Researcher: The binder covers a patch of a Hypocreales nucleoside 2-deoxyribosyltransferase formed by the last helix, a neighbouring loop and the N-terminus.

The target is: MSASIVLAPERPAPDSGSRKAIFLAGTTSPTGEPDWRLTLTDALSNFPITIYNPKRNDWDAIWKEDFSDDRWAEQVQWELEMQDKADIVVVFLHGVSPAPISLLELGLCVKSGRAIVCALEGYTKRGNVEAVCRRYGAKLVSLEKDLIDAVIERLSQL

The starting 65-residue minibinder is: MSLDALLERFEKGEADEDDLAELAEYKKESENNPELRKAIYVLLAKKPKSESAKKNLEAVSDLLA

A model of the two together, with the target as the first chain:
Amino acid sequence: MSASIVLAPERPAPDSGSRKAIFLAGTTSPTGEPDWRLTLTDALSNFPITIYNPKRNDWDAIWKEDFSDDRWAEQVQWELEMQDKADIVVVFLHGVSPAPISLLELGLCVKSGRAIVCALEGYTKRGNVEAVCRRYGAKLVSLEKDLIDAVIERLSQL
Amino acid sequence: MSLDALLERFEKGEADEDDLAELAEYKKESENNPELRKAIYVLLAKKPKSESAKKNLEAVSDLLA
Repeated sequence: MSASIVLAPERPAPDSGSRKAIFLAGTTSPTGEPDWRLTLTDALSNFPITIYNPKRNDWDAIWKEDFSDDRWAEQVQWELEMQDKADIVVVFLHGVSPAPISLLELGLCVKSGRAIVCALEGYTKRGNVEAVCRRYGAKLVSLEKDLIDAVIERLSQL
Repeated sequence: MSLDALLERFEKGEADEDDLAELAEYKKESENNPELRKAIYVLLAKKPKSESAKKNLEAVSDLLA
């Protein structure tokens, strides 16, 4: 069984509860490089897992980012629910942007032991991310290729 | 056959039904051995070089599911 991709705002099938789930938090801004979510998803494509991908194609920058906009509210509620369900929360941080929501999401999951963080050298708050990961024992890598290895290692332990 | 040798057969697309049955026995052992489980995940992360290798990896994924 190949990896199952659940793209926001879709919900996982009711009978998928035995499969390990991975949430893809992190940089959404264009980098000039291949989309890291697609690269990671392709690398894991033969794994019997579920991947929660929040980066939907129909997201629109004109949405109000508060609870007065039902489209935004649906997206944020989905993100929080899928993060709570995931066995692994991947946090990928590229220097192209500060990614403040991704840092919030790291803070929500790091104490539960579910975070795997990839912070590239160009990410400006990399030092603070390292301090958090050291304090709470979260896996931190500096290269995208090492992220795949870290995910494999975590899956082998679950 | 060693797990490494068995997994190499799957990687090359040379595995048969007897090889899959042998892998199923290793999978039972891997429930208590993370290093064995990791070896299987490492195989699944490889890029198949032929249609037979692709089919072999799909069979391994189905077994692991």

Modeller: Binder helix 3 lies against target E153, L155, S156 and Q157, and N46 and F47 in the loop. Helix 4 reaches target M1, N46 and P48. All structures and outcomes here are computed, not measured.

Researcher: Binder K38 forms a salt bridge with target E153 and rests against S156. Which way does K to I at position 38 move binding?

Modeller: Sharply downward, in the prediction. No reliable pose emerges, probably because isoleucine cannot pair with the glutamate. The starting design remains the baseline.

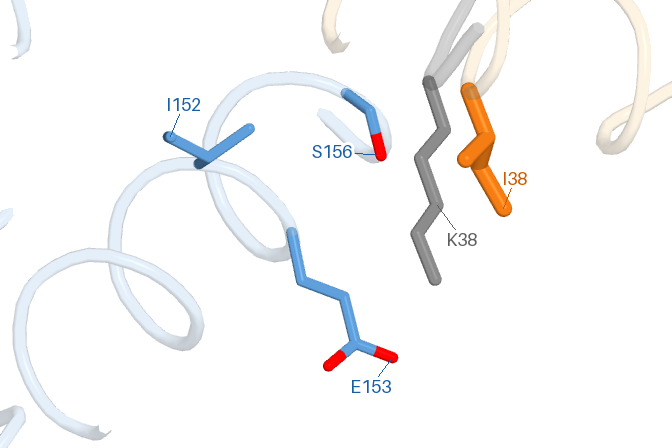
K to I at position 38 near target I152, E153 and S156, with the old side chain gray, the new orange and target residues blue. Throughout, dashed lines are the polar contacts of just the one model drawn; the text goes by what most predictions agree on, which may be fewer bonds.

Researcher: Binder L36 has no steady target contact. Does binding rise with L to I at position 36?

Modeller: No, predicted binding falls. Binder R37 gains a hydrogen bond to target L158's backbone, but P34 leaves target Q157. Isoleucine's branching may disturb helix 3.

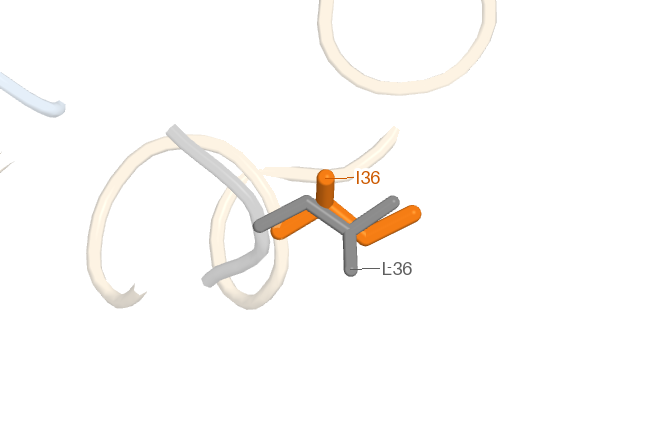
L to I at position 36, with no target residue nearby.

Researcher: Binder Y41 sits against target F47, L155 and S156. Is Y to F at position 41 a downgrade?

Modeller: Yes, a large predicted downgrade, with no dependable pose. Only the hydroxyl is removed, which suggests it matters, though it has no identified hydrogen bond.

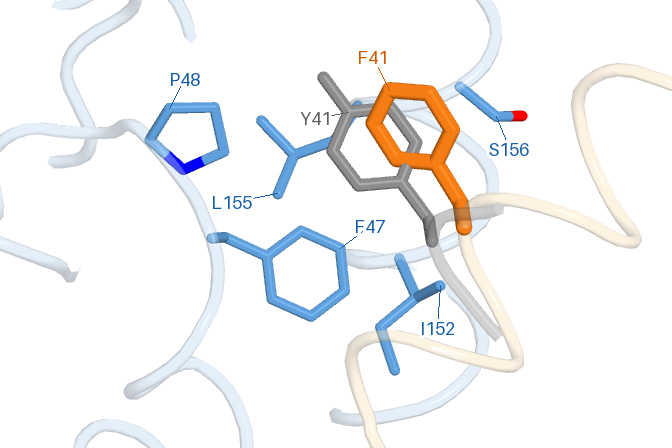
Y to F at position 41, beside target F47, L155 and S156.

Researcher: Would K to S at position 38, replacing the lysine paired with target E153, make binding worse or better?

Modeller: Much worse, as modelled, and the placement is uncertain. A small polar residue fails like the hydrophobic one, suggesting that lysine's charge and reach matter.

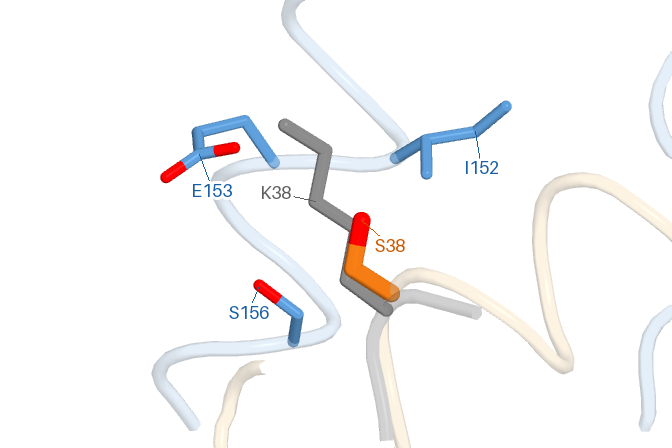
K to S at position 38, overlaid on the earlier pose, near target E153 and S156.

Researcher: Binder P34 touches target Q157. How does P to M at position 34 affect the favourability of binding?

Modeller: Predicted favourability is essentially unaffected. Methionine also reaches target S156, and binder K47 pairs with target D42, but these extra contacts bring no clear benefit. Proline stays.

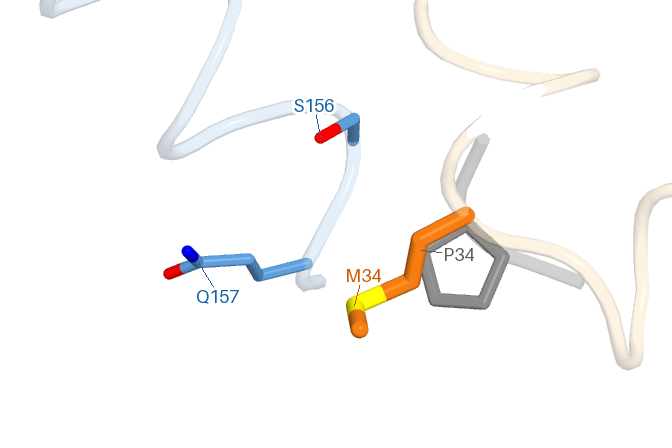
P to M at position 34, beside target S156 and Q157.

Researcher: Binder Y41 meets target F47, L155 and S156, while D62 hydrogen-bonds to target M1's backbone. What do Y to W at position 41 and D to S at position 62 do together?

Modeller: They impair predicted binding. Tryptophan adds target P48 and serine keeps the hydrogen bond, but binder P34 loses target Q157. The larger ring may shift the helix, although either edit could be responsible.

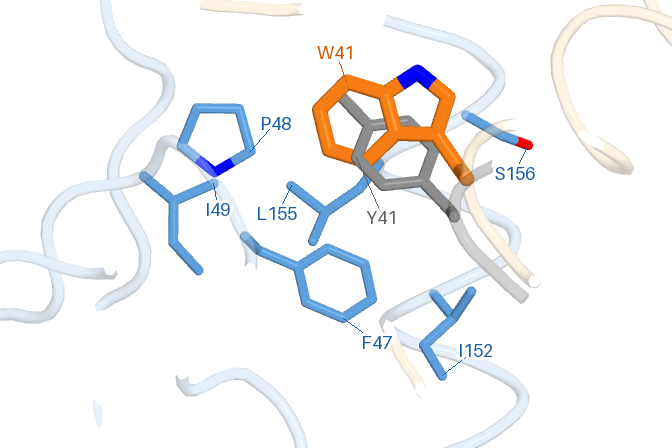
Y to W at position 41, among target F47, P48, L155 and S156.

Researcher: Binder K46, in a loop, grazes target N46. Which way does K to H at position 46 send binding?

Modeller: Steeply downward, by prediction, leaving no trustworthy pose. So light a contact does not explain the loss.

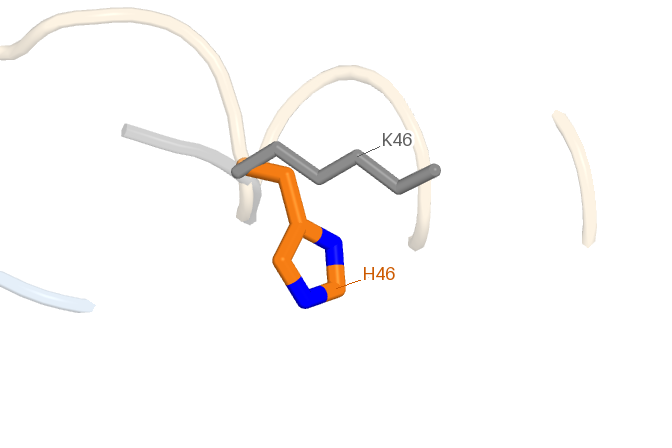
K to H at position 46, with no target residue close enough to draw.

Researcher: Binder S61 touches target M1 and hydrogen-bonds to the backbones of M1 and N46; D62 also bonds to M1. Does binding rise with S to R at position 61 plus D to E at position 62?

Modeller: No, computed binding falls a long way. Glutamate keeps its bond. Arginine spreads across target M1, S2, N46 and P48 and bonds to N46, but loses serine's backbone bonds. That loss may be the cost, though the edits are not separated.

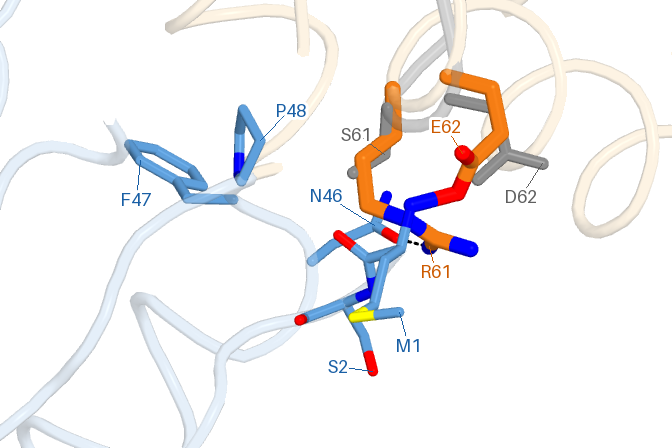
S to R at position 61 and D to E at position 62, near target M1, S2, N46 and P48.

Researcher: Binder I40 has no steady target contact, and D62 bonds to target M1. Is I to M at position 40 with D to E at position 62 a downgrade?

Modeller: No, a predicted upgrade, and both edits enter the baseline. M40 stays off the interface, E62 trades the hydrogen bond for packing against target M1, and binder A65 also meets M1. Binder E35 no longer sits near the like-charged target E153. These shifts may help, but neither edit can take sole credit.

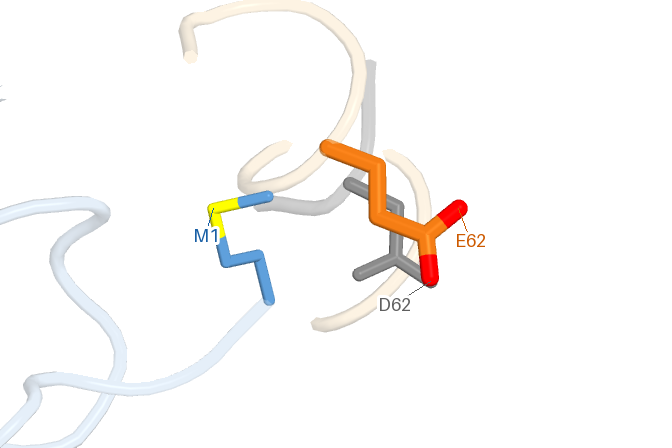
D to E at position 62, beside target M1.

Researcher: Binder Y41 now also touches target I152, and E58 shares a backbone hydrogen bond with target M1. Would Y to F at position 41 with E to Q at position 58 be worse or better?

Modeller: Worse, the prediction says. The backbone bond survives, but F41 misses target I152 and binder K38 comes off target S156. Given its earlier result alone, phenylalanine is the likelier cause.

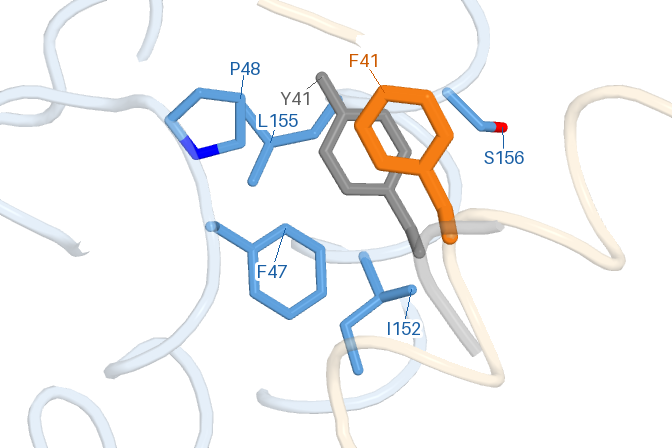
Y to F at position 41, near target F47, I152 and S156.

Researcher: Binder A65 rests on target M1 and P48. How does favourability respond to A to Q at position 65 alongside Y to F at position 41, the ring against target F47 and I152?

Modeller: Computed favourability goes down greatly. Q65 keeps both contacts, but F41 again lacks target I152, binder K38 loses target S156, and binder S61 stops packing against M1. Both helices appear to loosen, and the blame cannot be divided.

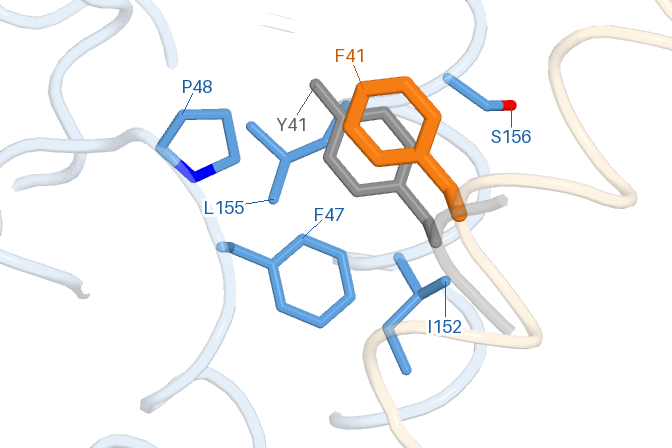
Y to F at position 41, with target F47, P48 and I152.

Researcher: Binder E58 bonds to target M1 through its backbone. What does E to R at position 58 do?

Modeller: It leaves predicted binding about unchanged, so glutamate stays. The bond persists, and a backbone contact is plausibly indifferent to side-chain charge.

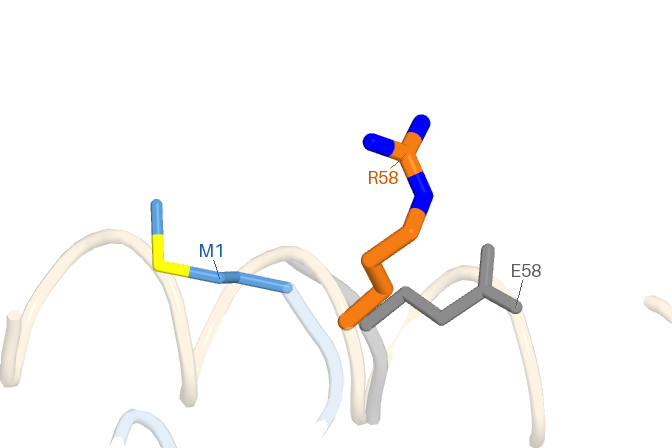
E to R at position 58, beside target M1.

Researcher: Binder L57 only brushes target N46. In which direction does L to F at position 57 take binding?

Modeller: Upward: predicted binding improves, and F57 joins the baseline. Its contact is just as faint, so the interface offers no explanation. The ring might pack better within the binder.

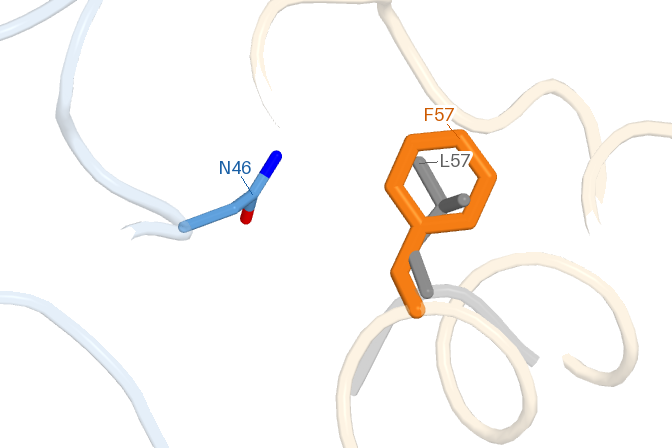
L to F at position 57, near target N46.

Researcher: Binder V42 lightly touches target I152. Does binding rise after V to N at position 42?

Modeller: No, it stays about flat in the prediction, and valine is kept. Asparagine touches just as lightly, probably too little for its polarity to matter.

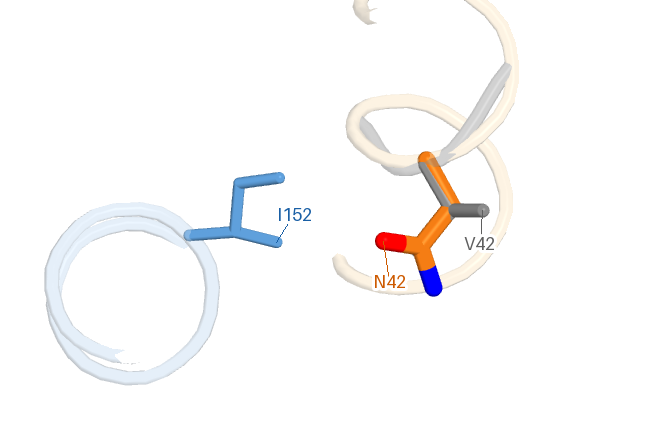
V to N at position 42, near target I152.

Researcher: Binder K38 pairs with target E153. Binder L44 lies against target N46 and F47, its backbone bonding to N46. Is K to E at position 38 with L to E at position 44 a downgrade?

Modeller: Yes, a severe predicted one, without a credible pose. One glutamate would face a like charge and the other an aromatic ring, so either could be damaging.

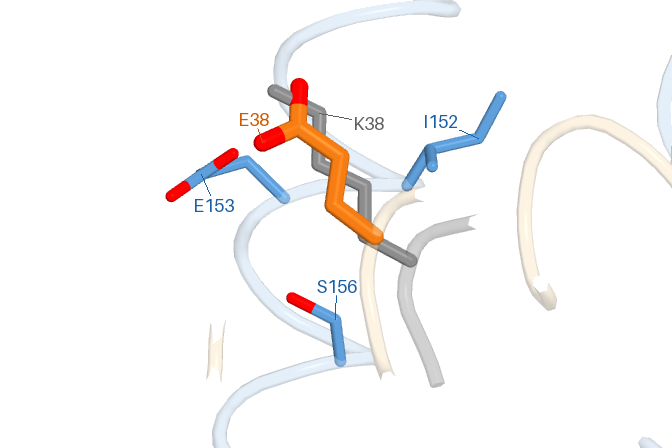
K to E at position 38, overlaid on the earlier pose, near target E153 and S156.

Researcher: Binder Y41 contacts target F47, I152, L155 and S156, while E62 now just skims target M1. Would Y to F at position 41 with E to D at position 62 be worse or better?

Modeller: Worse, as computed. Aspartate restores the hydrogen bond to M1, but binder A65 loses that residue, and F41 swaps target I152 for P48. This fits a preference for tyrosine, though aspartate may contribute.

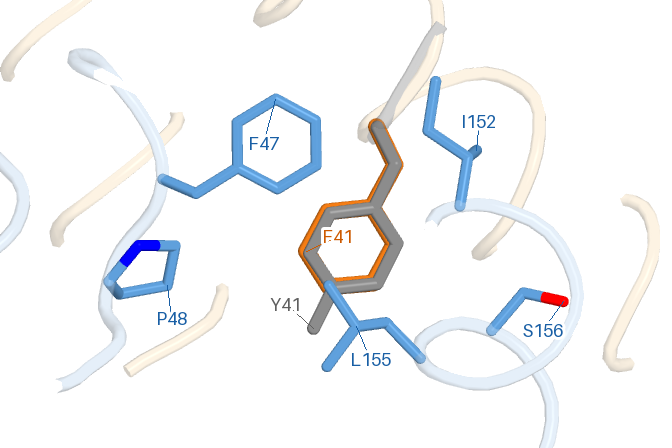
Y to F at position 41, beside target F47, P48 and I152.

Researcher: Binder N32, in helix 2, has no steady target contact. How does N to K at position 32 affect favourability?

Modeller: Predicted favourability goes up, and K32 enters the baseline. It makes no steady contact either, and binder E35 returns near target E153, so the contacts do not account for the gain.

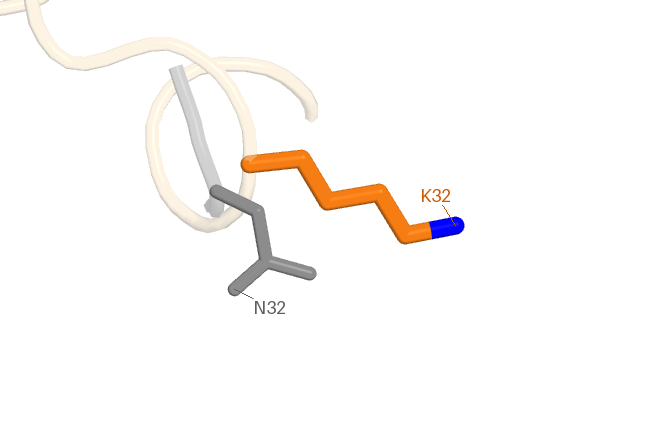
N to K at position 32, with no target residue nearby.

Researcher: Binder A45 rests on target F47, and S61 bonds to the backbones of target M1 and N46. What do A to L at position 45 and S to Y at position 61 do?

Modeller: They greatly impair predicted binding, and no convincing pose remains. Both add bulk at close contacts, so crowding is plausible at either site.

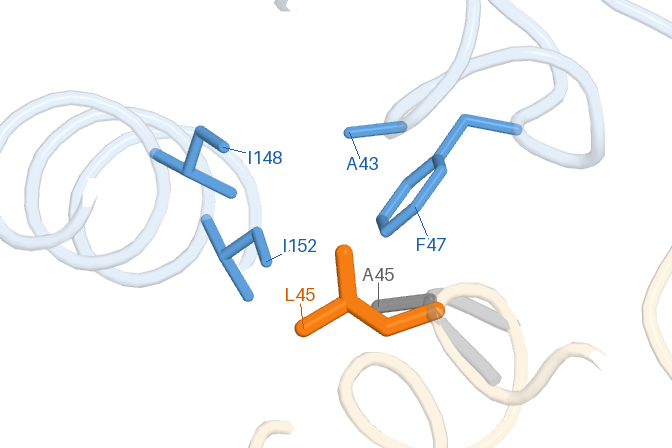
A to L at position 45, near target A43, F47 and I152.

Researcher: Which design is best overall?

Modeller: The one carrying K32, M40, F57 and E62, predicted to bind far better than the start, with a confidently modelled interface.

Its sequence is: MSLDALLERFEKGEADEDDLAELAEYKKESEKNPELRKAMYVLLAKKPKSESAKKNFEAVSELLA

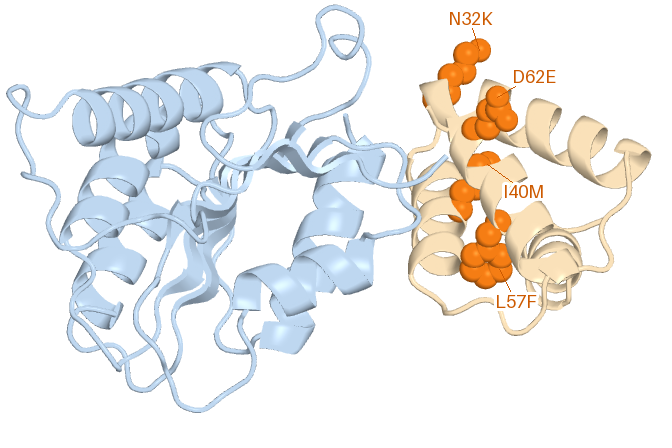
The final complex, target pale blue and binder pale orange, with changed side chains as orange spheres.

Researcher: What does this target want from a binder?

Modeller: The predictions favor lysine at binder position 38 facing target E153, and tyrosine at 41 against target F47, I152, L155 and S156. They favor keeping lysine at 46 and, with evidence only from paired edits, hydrophobic L44 and small A45 on target F47, plus small, hydrogen-bonding S61 by target M1 and N46. Binder R37 adds a bond to target S156's backbone, though it is never varied.

They disfavor losing the charge at 38, changing the ring at 41, and probably adding bulk at 45 or 61. Positions 34, 42 and 58 tolerate the replacements tried. The predicted gains come from edits at the edge of the interface or away from it, with the central contacts preserved.